# Shaping a minibinder against a Thamnocephalis protein

The target is the Ser-Thr-rich glycosyl-phosphatidyl-inositol-anchored membrane family-domain-containing protein of Thamnocephalis sphaerospora.

Target sequence: MKVDIVKHFVSMRHASLLFAFLALFFTQLASAQSGCGNILSVTAPSSVTTGSNEVVWNVPQDKQSSYFVFDVEIWSSSSGGGQPAVDTKIATIGQTRTGQNGNGNNGVYRLTGNVPSIQVAPQTSYFIAVYGREYINGPAHTSLHPWDQIYYGIKSVSVN

Starting minibinder: MRKIALTKEQIKSMSQAERFALRKFQRDYGAELKVVEEIPEDAELVAKIPKPNGEKIKIKELPE

Folding the sequences together gives this model.
Amino acid sequence: MKVDIVKHFVSMRHASLLFAFLALFFTQLASAQSGCGNILSVTAPSSVTTGSNEVVWNVPQDKQSSYFVFDVEIWSSSSGGGQPAVDTKIATIGQTRTGQNGNGNNGVYRLTGNVPSIQVAPQTSYFIAVYGREYINGPAHTSLHPWDQIYYGIKSVSVN
Amino acid sequence: MRKIALTKEQIKSMSQAERFALRKFQRDYGAELKVVEEIPEDAELVAKIPKPNGEKIKIKELPE
Repeated sequence: MKVDIVKHFVSMRHASLLFAFLALFFTQLASAQSGCGNILSVTAPSSVTTGSNEVVWNVPQDKQSSYFVFDVEIWSSSSGGGQPAVDTKIATIGQTRTGQNGNGNNGVYRLTGNVPSIQVAPQTSYFIAVYGREYINGPAHTSLHPWDQIYYGIKSVSVN
Repeated sequence: MRKIALTKEQIKSMSQAERFALRKFQRDYGAELKVVEEIPEDAELVAKIPKPNGEKIKIKELPE
């Protein structure tokens, strides 16, 4: 089953080109395939509860010696039938980096953080998003640089 | 507000995950997205989003 990238760009006809990207369809099946553009593999959790939740992800094999800083967030994605999905950030779960708390050993990263109470809504899916910046010149690199690479992975979760 | 540019073709080629990376970058960098037919030669590369196939989406900033 393919994720239907529905837009879709219908919102652009409302005279805002920037709005079109935000209103771009973002549909996701609960069991979204790993090949849906994820470059990070987010493997846990499968569900979240209010309070403490652990998120687990891996970097690509050829990047296991690279140095990263990651942000971990929880998002909702809701659609109104034929409209492009609307994605809303619910919360930042946390941040970690290579070497912090043993993270990056064999390319594996873990973060435990707080998930707020979520009122489950109709036609809404929830997902964990991991966003990473690779430090091109090692950990001493502290500012955004044109050679920095932005890594991303998402995982659908159920809300309990 | 800073302005970054992508073409319609680049946007159409982006997966769901890549679109989230772009949105996260826009938020952190403080940039609005301009959809253009052609990226100006003087636009400055400010970030890349790697694709699983080895290609990279180059995010360029429009001059003020």

Every structure and every effect on binding here is a computational judgement drawn from a predicted interface, and none is measured.

## The binder's strands

The first step puts methionine in place of Ile59, a residue in the binder's fourth strand with no lasting contact with the target. Given this replacement, the binder is predicted to bind about as well as before, so the starting design remains the incumbent, the design on which the next step builds. Met59 only grazes the target's Ile150, probably too lightly to matter, although the binder's placement shifts.

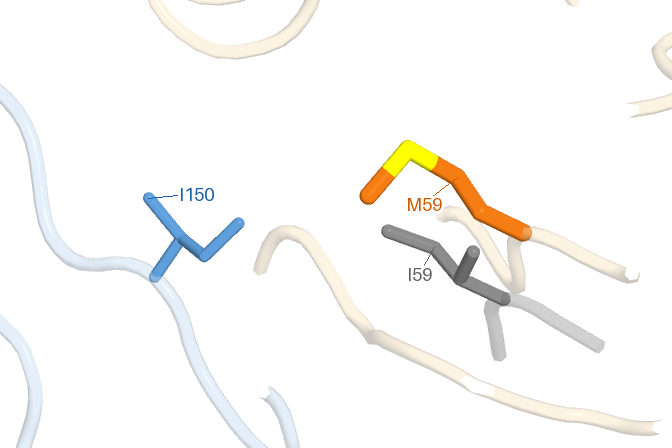
Methionine (orange) in place of Ile59 (gray), with the target's Ile150 in blue. In every panel, a dashed line is a polar contact in that particular model; the text follows the consensus of the predictions, so the two can differ.

Next comes glutamate in place of Ile49, which sits in the third strand and rests against the target's Ile150. The predicted outcome is a large loss of affinity, and Ile49 stays. The variant cannot be placed reliably on the target. A likely reason is that a charged group, costly to pull out of water, is a poor partner for a hydrocarbon side chain.

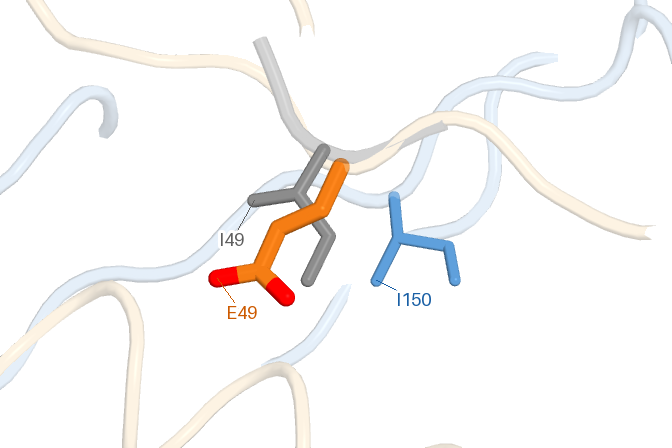
Glutamate in place of Ile49, overlaid on the earlier pose beside the target's Ile150.

One position along, valine goes in place of Pro50, which touches the target's Gln149 and Tyr151. Judged against the incumbent, this variant's predicted hold is far firmer, and it becomes the new incumbent. The binder shifts, and Val50 keeps both partners, reaches the target's Ile39 and forms a backbone hydrogen bond with the target's Ile150. Proline lacks an amide hydrogen, whereas valine has one and favors strands, so better pairing between binder and target strands is the probable cause.

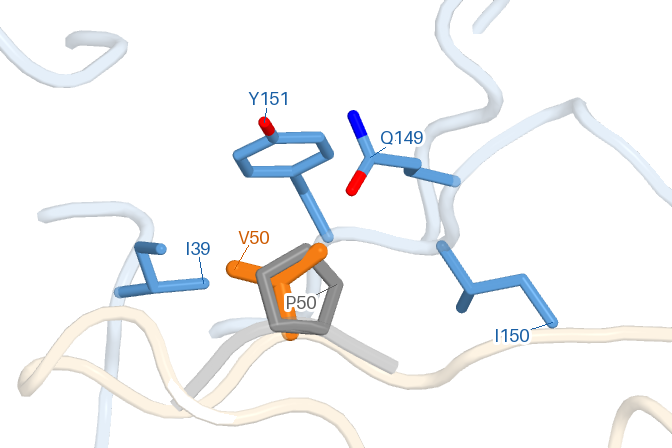
Valine in place of Pro50, with the target's Ile39, Gln149, Ile150 and Tyr151.

## The helix and the target's aromatic face

In the binder's second helix, the next step puts leucine in place of Ala21, which lies against the target's Tyr152. With leucine here, the binder is expected to bind far worse, so alanine is kept. No dependable model of the complex emerges. The space beside the ring may admit a methyl group and little more.

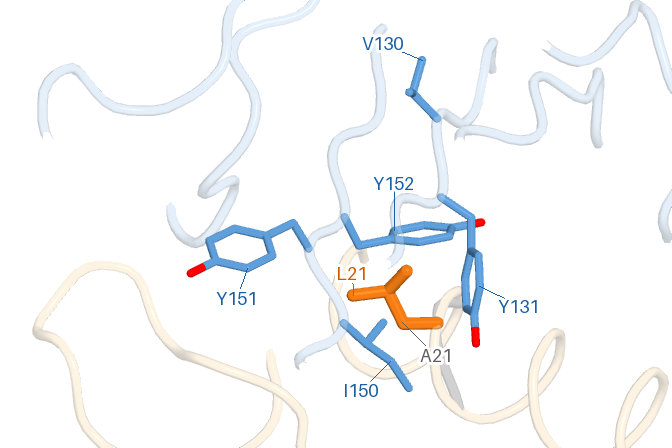
Leucine in place of Ala21, overlaid on the earlier pose near the target's Tyr131, Ile150 and Tyr152.

Tyrosine then goes in place of Phe20, a helix residue touching the target's Asp87, Phe127, Tyr152 and Ile154. The prediction is essentially no change in affinity, and the incumbent stands. Tyr20 hydrogen-bonds to the target's Glu73 and meets its Trp75, Ala129 and Tyr131. The ring seems to trade one set of neighbors for another of similar worth.

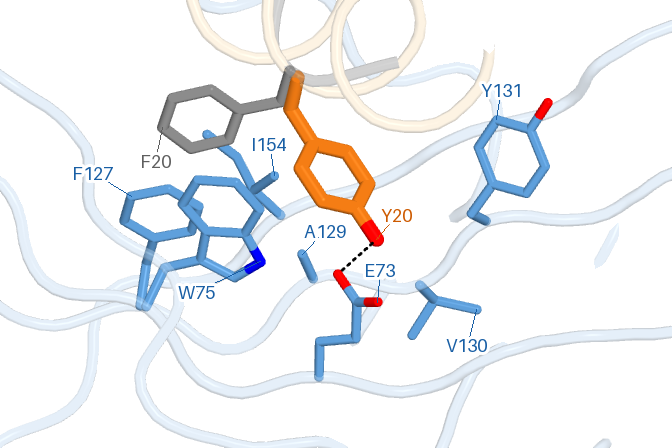
Tyrosine in place of Phe20, with target residues including Glu73, Trp75, Ala129 and Tyr131.

A helical turn later comes lysine in place of Arg23, which leans on the target's Trp75 and Asp87 and forms a salt bridge with the latter. The modelled hold is firmer than the incumbent's, and Lys23 is carried forward. It still lies against Trp75, but a hydrogen bond to the backbone of Asp87 replaces the salt bridge. The slimmer lysine may fit more comfortably along the tryptophan ring.

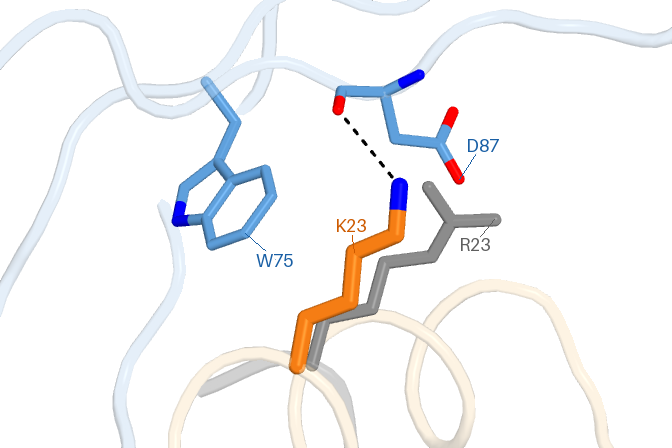
Lysine in place of Arg23, with the target's Trp75 and Asp87.

The following step tries isoleucine in place of Ala21, which now touches both Tyr131 and Tyr152 of the target. Given isoleucine, the binder is expected to bind far worse, and Ala21 remains. As with leucine, the prediction finds no trustworthy pose. Together these results suggest that the helix sits too close to the target's rings to accept a bulky side chain here, even a hydrophobic one.

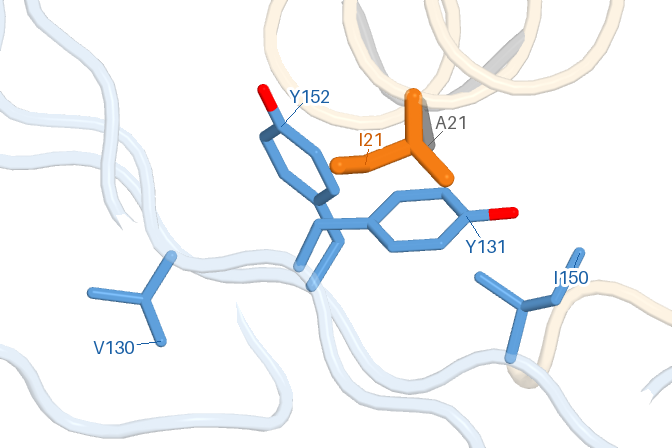
Isoleucine in place of Ala21, overlaid on the earlier pose near the target's Val130, Tyr131, Ile150 and Tyr152.

## The third strand and the neighboring target loop

Tyrosine goes in place of Lys48, which touches the target's Asp148 and pairs through its backbone with the target's Ile150. The predicted outcome is a loss of affinity, so lysine stays. Tyr48 preserves the backbone bond but leaves Asp148 for the target's Pro146 and Gln149. Removing a positive charge from beside the aspartate may cost more than the ring returns.

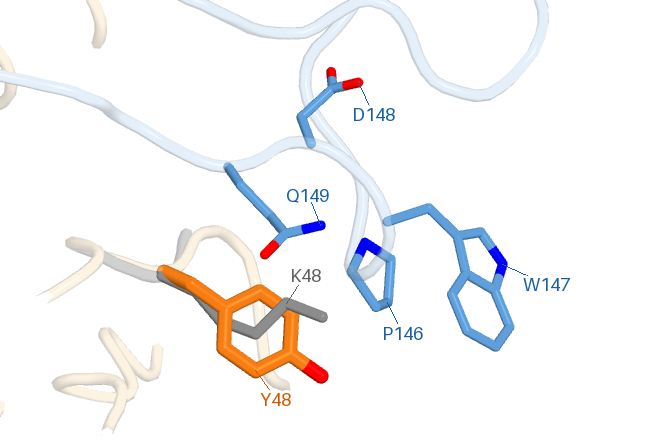
Tyrosine in place of Lys48, with the target's Pro146, Trp147, Asp148 and Gln149.

Next door, leucine goes in place of Ala47, which rests on the target's Trp147. Against the incumbent, the computed hold is far looser, and the replacement is dropped. Leu47 contacts the target's Ile150 and the binder moves, separating its Phe25 from that isoleucine and its Ala21 from the target's Tyr131. Extra bulk on the strand appears to unseat the helix.

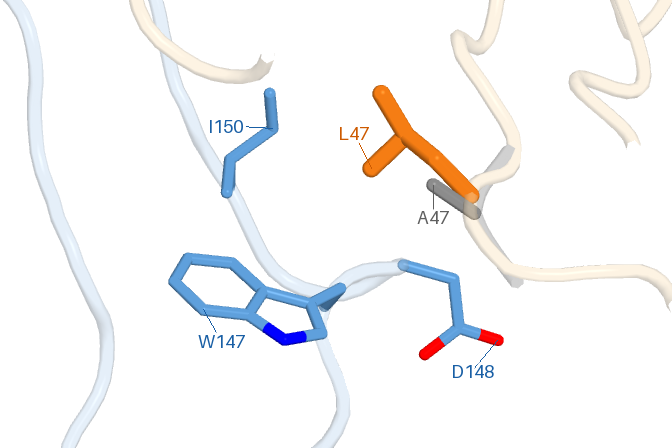
Leucine in place of Ala47, with the earlier binder overlaid on the new pose near the target's Trp147, Asp148 and Ile150.

## The helix's polar contacts

Near the start of the second helix, tyrosine goes in place of Gln16, which hydrogen-bonds to the target's Ser77 and touches its Phe127 and Ile154. So altered, the binder is predicted to bind worse, and Gln16 is retained. Tyr16 bonds to the target's Ser77 and Asp87 and keeps Ile154, but loses Phe127, while the binder's Lys23 loses its bond to Asp87. The rigid ring may gain its new partner at its neighbors' expense.

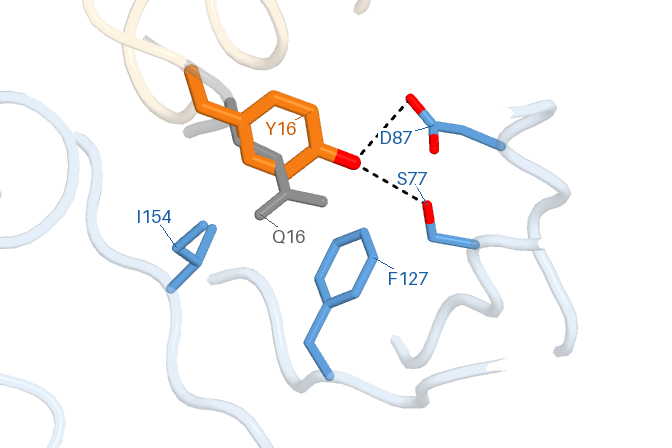
Tyrosine in place of Gln16, with the target's Ser77, Asp87, Phe127 and Ile154.

Toward the other end of the helix comes tyrosine in place of Asp28, whose negative charge lies near that of the target's Asp71. The prediction is a large loss of affinity, and the incumbent is unchanged. Tyr28 meets the target's Arg133 and Leu144, while the binder's Phe20 parts from the target's Tyr152. Relieving a repulsion would ordinarily help, and these contacts do not explain so large a loss.

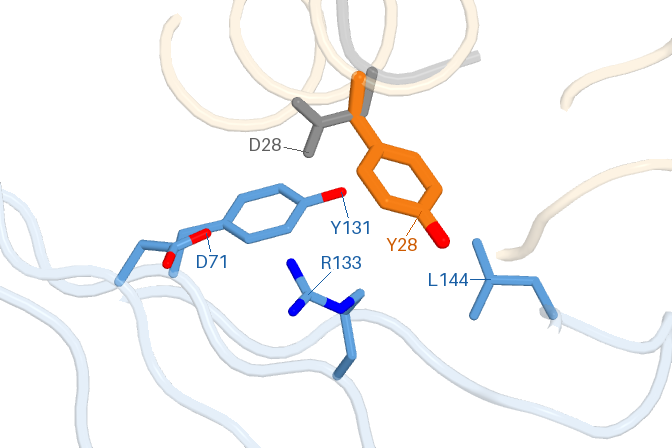
Tyrosine in place of Asp28, with the target's Asp71, Tyr131, Arg133 and Leu144.

In mid-helix, leucine goes in place of Lys24, which lies along the target's Tyr131 and forms salt bridges with its Asp71 and Glu73. This variant's predicted hold is far looser than the incumbent's, so Lys24 stays. Leu24 touches the target's Trp75 and Tyr131, but the salt bridges are gone. Hydrophobic contact probably cannot make up for depriving this acidic patch of its positive partner.

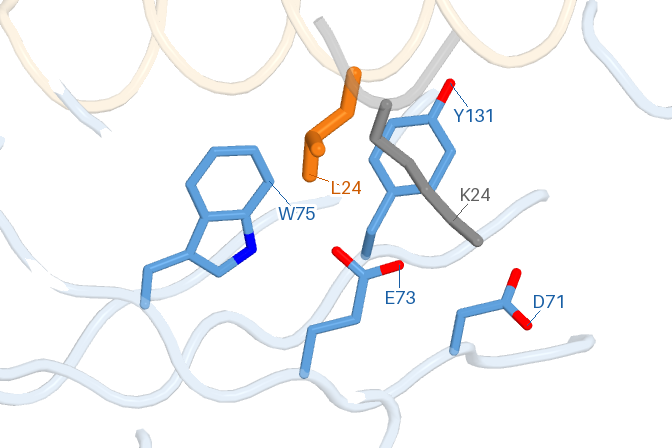
Leucine in place of Lys24, with the target's Asp71, Glu73, Trp75 and Tyr131.

## Around the rim of the interface

Back on the third strand, phenylalanine goes in place of Ala47, still in contact with the target's Trp147. With this ring, the binder is predicted to bind far worse, and alanine is kept. Phe47 takes up the target's Ile150, which the binder's Ile49 gives up, and the binder's Ala21 again loses the target's Tyr131. Like leucine, phenylalanine seems to crowd a surface that other binder residues already use.

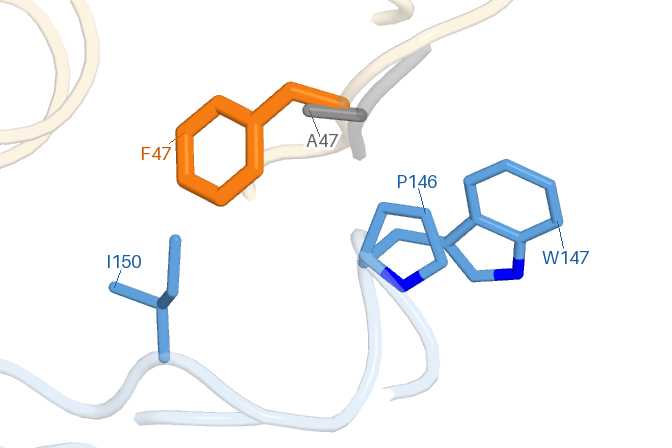
Phenylalanine in place of Ala47, with the earlier binder overlaid on the new pose near the target's Pro146, Trp147 and Ile150.

The next step puts glycine in place of Ala17, which touches the target's Ile154 from early in the second helix. The predicted outcome is a gain of affinity, making this variant the incumbent. Gly17 only brushes the target's Tyr152 and Ile154, but the binder's Gln16 and Glu18 gain hydrogen bonds to the target's Asp87 and Tyr152, respectively. The binder's Phe20 leaves the target's Asp87, Phe127 and Ile154. Removing the methyl may let the helix settle more favorably. The Glu18 bond alone is an unlikely explanation, since it also appears in discarded variants.

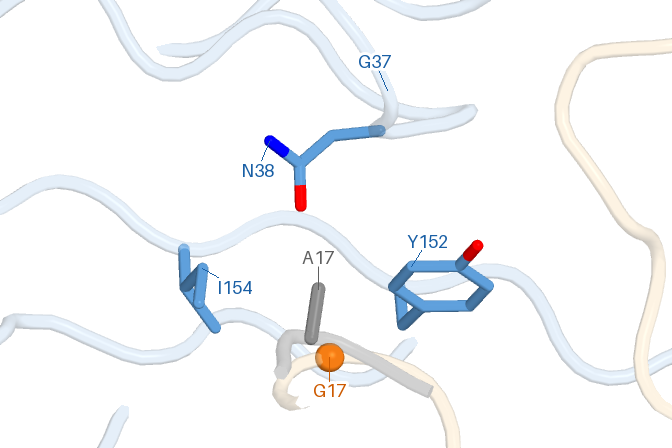
Glycine in place of Ala17, with the target's Gly37, Asn38, Tyr152 and Ile154.

Farther along the helix, threonine goes in place of Arg27, which now forms a salt bridge with the target's Glu73 while lying near the target's positive Lys89. Compared with the incumbent, the modelled hold is looser, and Arg27 remains. Thr27 makes no persistent contact with the target, suggesting that the salt bridge is worth more than the nearby repulsion costs.

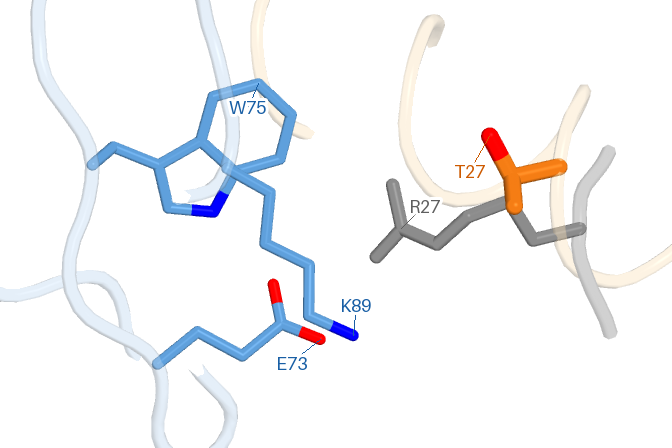
Threonine in place of Arg27, with the target's Glu73, Trp75 and Lys89.

In the loop leading into that helix, threonine goes in place of Ser15, which skims the target's Tyr152. Given threonine, the binder is predicted to bind much the same, so the incumbent stands. Thr15 makes only glancing contact with the target's Gly37 and Tyr152, and its added methyl probably buries too little surface to count.

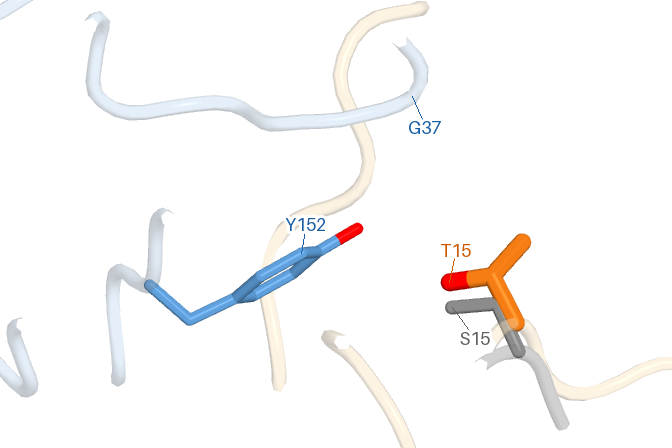
Threonine in place of Ser15, with the target's Gly37 and Tyr152.

Isoleucine then goes in place of Lys23, whose only partner in the incumbent is the target's Trp75. A loss of affinity is predicted, and lysine is kept. Ile23 still touches Trp75, but the binder's Arg27 loses its salt bridge to the target's Glu73. Arginine, lysine and isoleucine all reach the tryptophan, so lysine's advantage may lie in a slender, flexible chain that accommodates its neighbors.

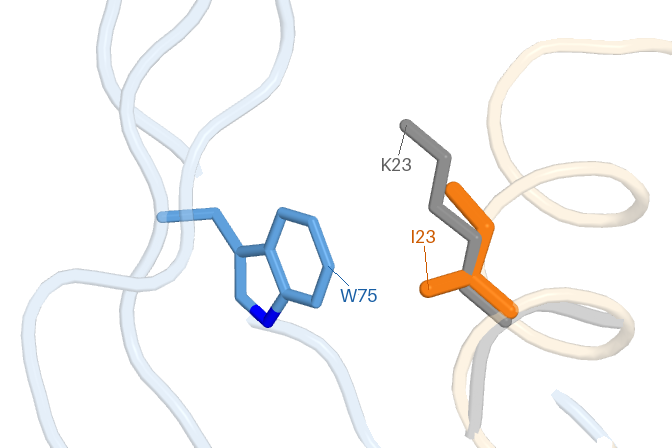
Isoleucine in place of Lys23, with the earlier binder overlaid on the new pose beside the target's Trp75.

In the loop after the third strand, threonine goes in place of Pro52, which sits against the target's Gly37 and Asn38. The computed hold is far looser than the incumbent's, so proline stays. Thr52 keeps those partners and adds the target's Ile39, but contacts along the helix rearrange, with the binder's Phe20 leaving the target's Ala129 and Val130. The local contacts do not account for the loss; proline's stiffness may be what holds this loop in shape.

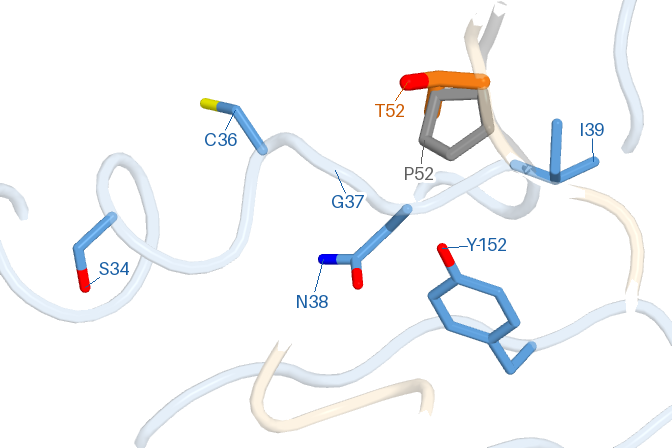
Threonine in place of Pro52, with target residues including Gly37, Asn38 and Ile39.

Another step puts tyrosine in place of Ala47, which now makes only faint contact with the target's Pro146 and Ile150. With tyrosine here, the binder is expected to bind far worse, and Ala47 is retained. Tyr47 presses against Ile150, and the binder's Gln16 loses its hydrogen bond to the target's Asp87. Leucine, phenylalanine and tyrosine all meet the same target isoleucine, which points to crowding as the shared cause.

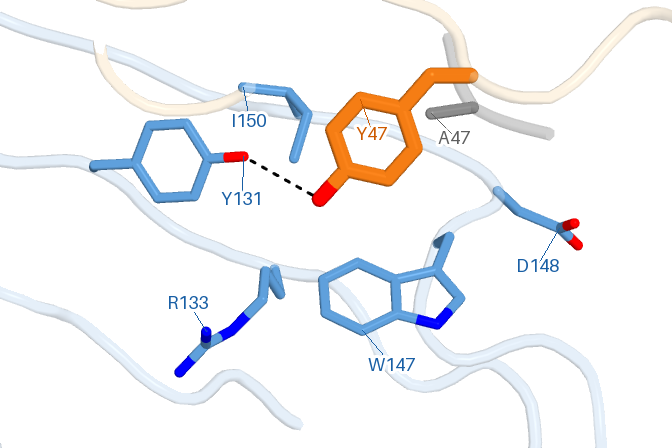
Tyrosine in place of Ala47, with the target's Tyr131, Arg133, Trp147, Asp148 and Ile150.

## The interface as a whole

The best design carries valine in place of Pro50, lysine in place of Arg23 and glycine in place of Ala17. Its interface is modelled with confidence, and it is predicted to bind far better than the starting design.

Final minibinder: MRKIALTKEQIKSMSQGERFALKKFQRDYGAELKVVEEIPEDAELVAKIVKPNGEKIKIKELPE

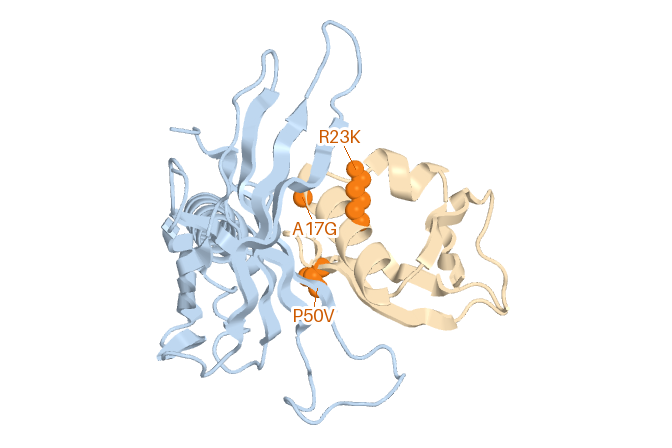
The final complex, with the target pale blue, the binder pale orange and the side chains that differ from the start as orange spheres.

The predictions favor a binder that pairs a strand with the target's backbone at Ile150 and lays a helix across the adjoining aromatic and acidic surface. On the binder's strand, Lys48 and Val50 supply the backbone bonds, and position 50 does much better with strand-forming valine than with proline. Position 49 favors hydrophobic isoleucine over glutamate, and position 48 lysine over tyrosine. Proline is preferred in the following loop, at position 52.

On the binder's helix, the predictions favor an aromatic ring at position 20, where phenylalanine and tyrosine serve about equally, and lysine at position 23 beside the target's Trp75. They also favor long, positive side chains facing the target's acids: the binder's Lys24 for Asp71 and Glu73, and its Arg27 for Glu73.

Small side chains fare best at binder positions 17, 21 and 47, with glycine at the first and alanine at the others. The predictions argue against adding bulk at 21 or 47, removing the positive charges at 23, 24 or 27, and putting tyrosine in place of Gln16 or Asp28, even where a replacement offers new contacts.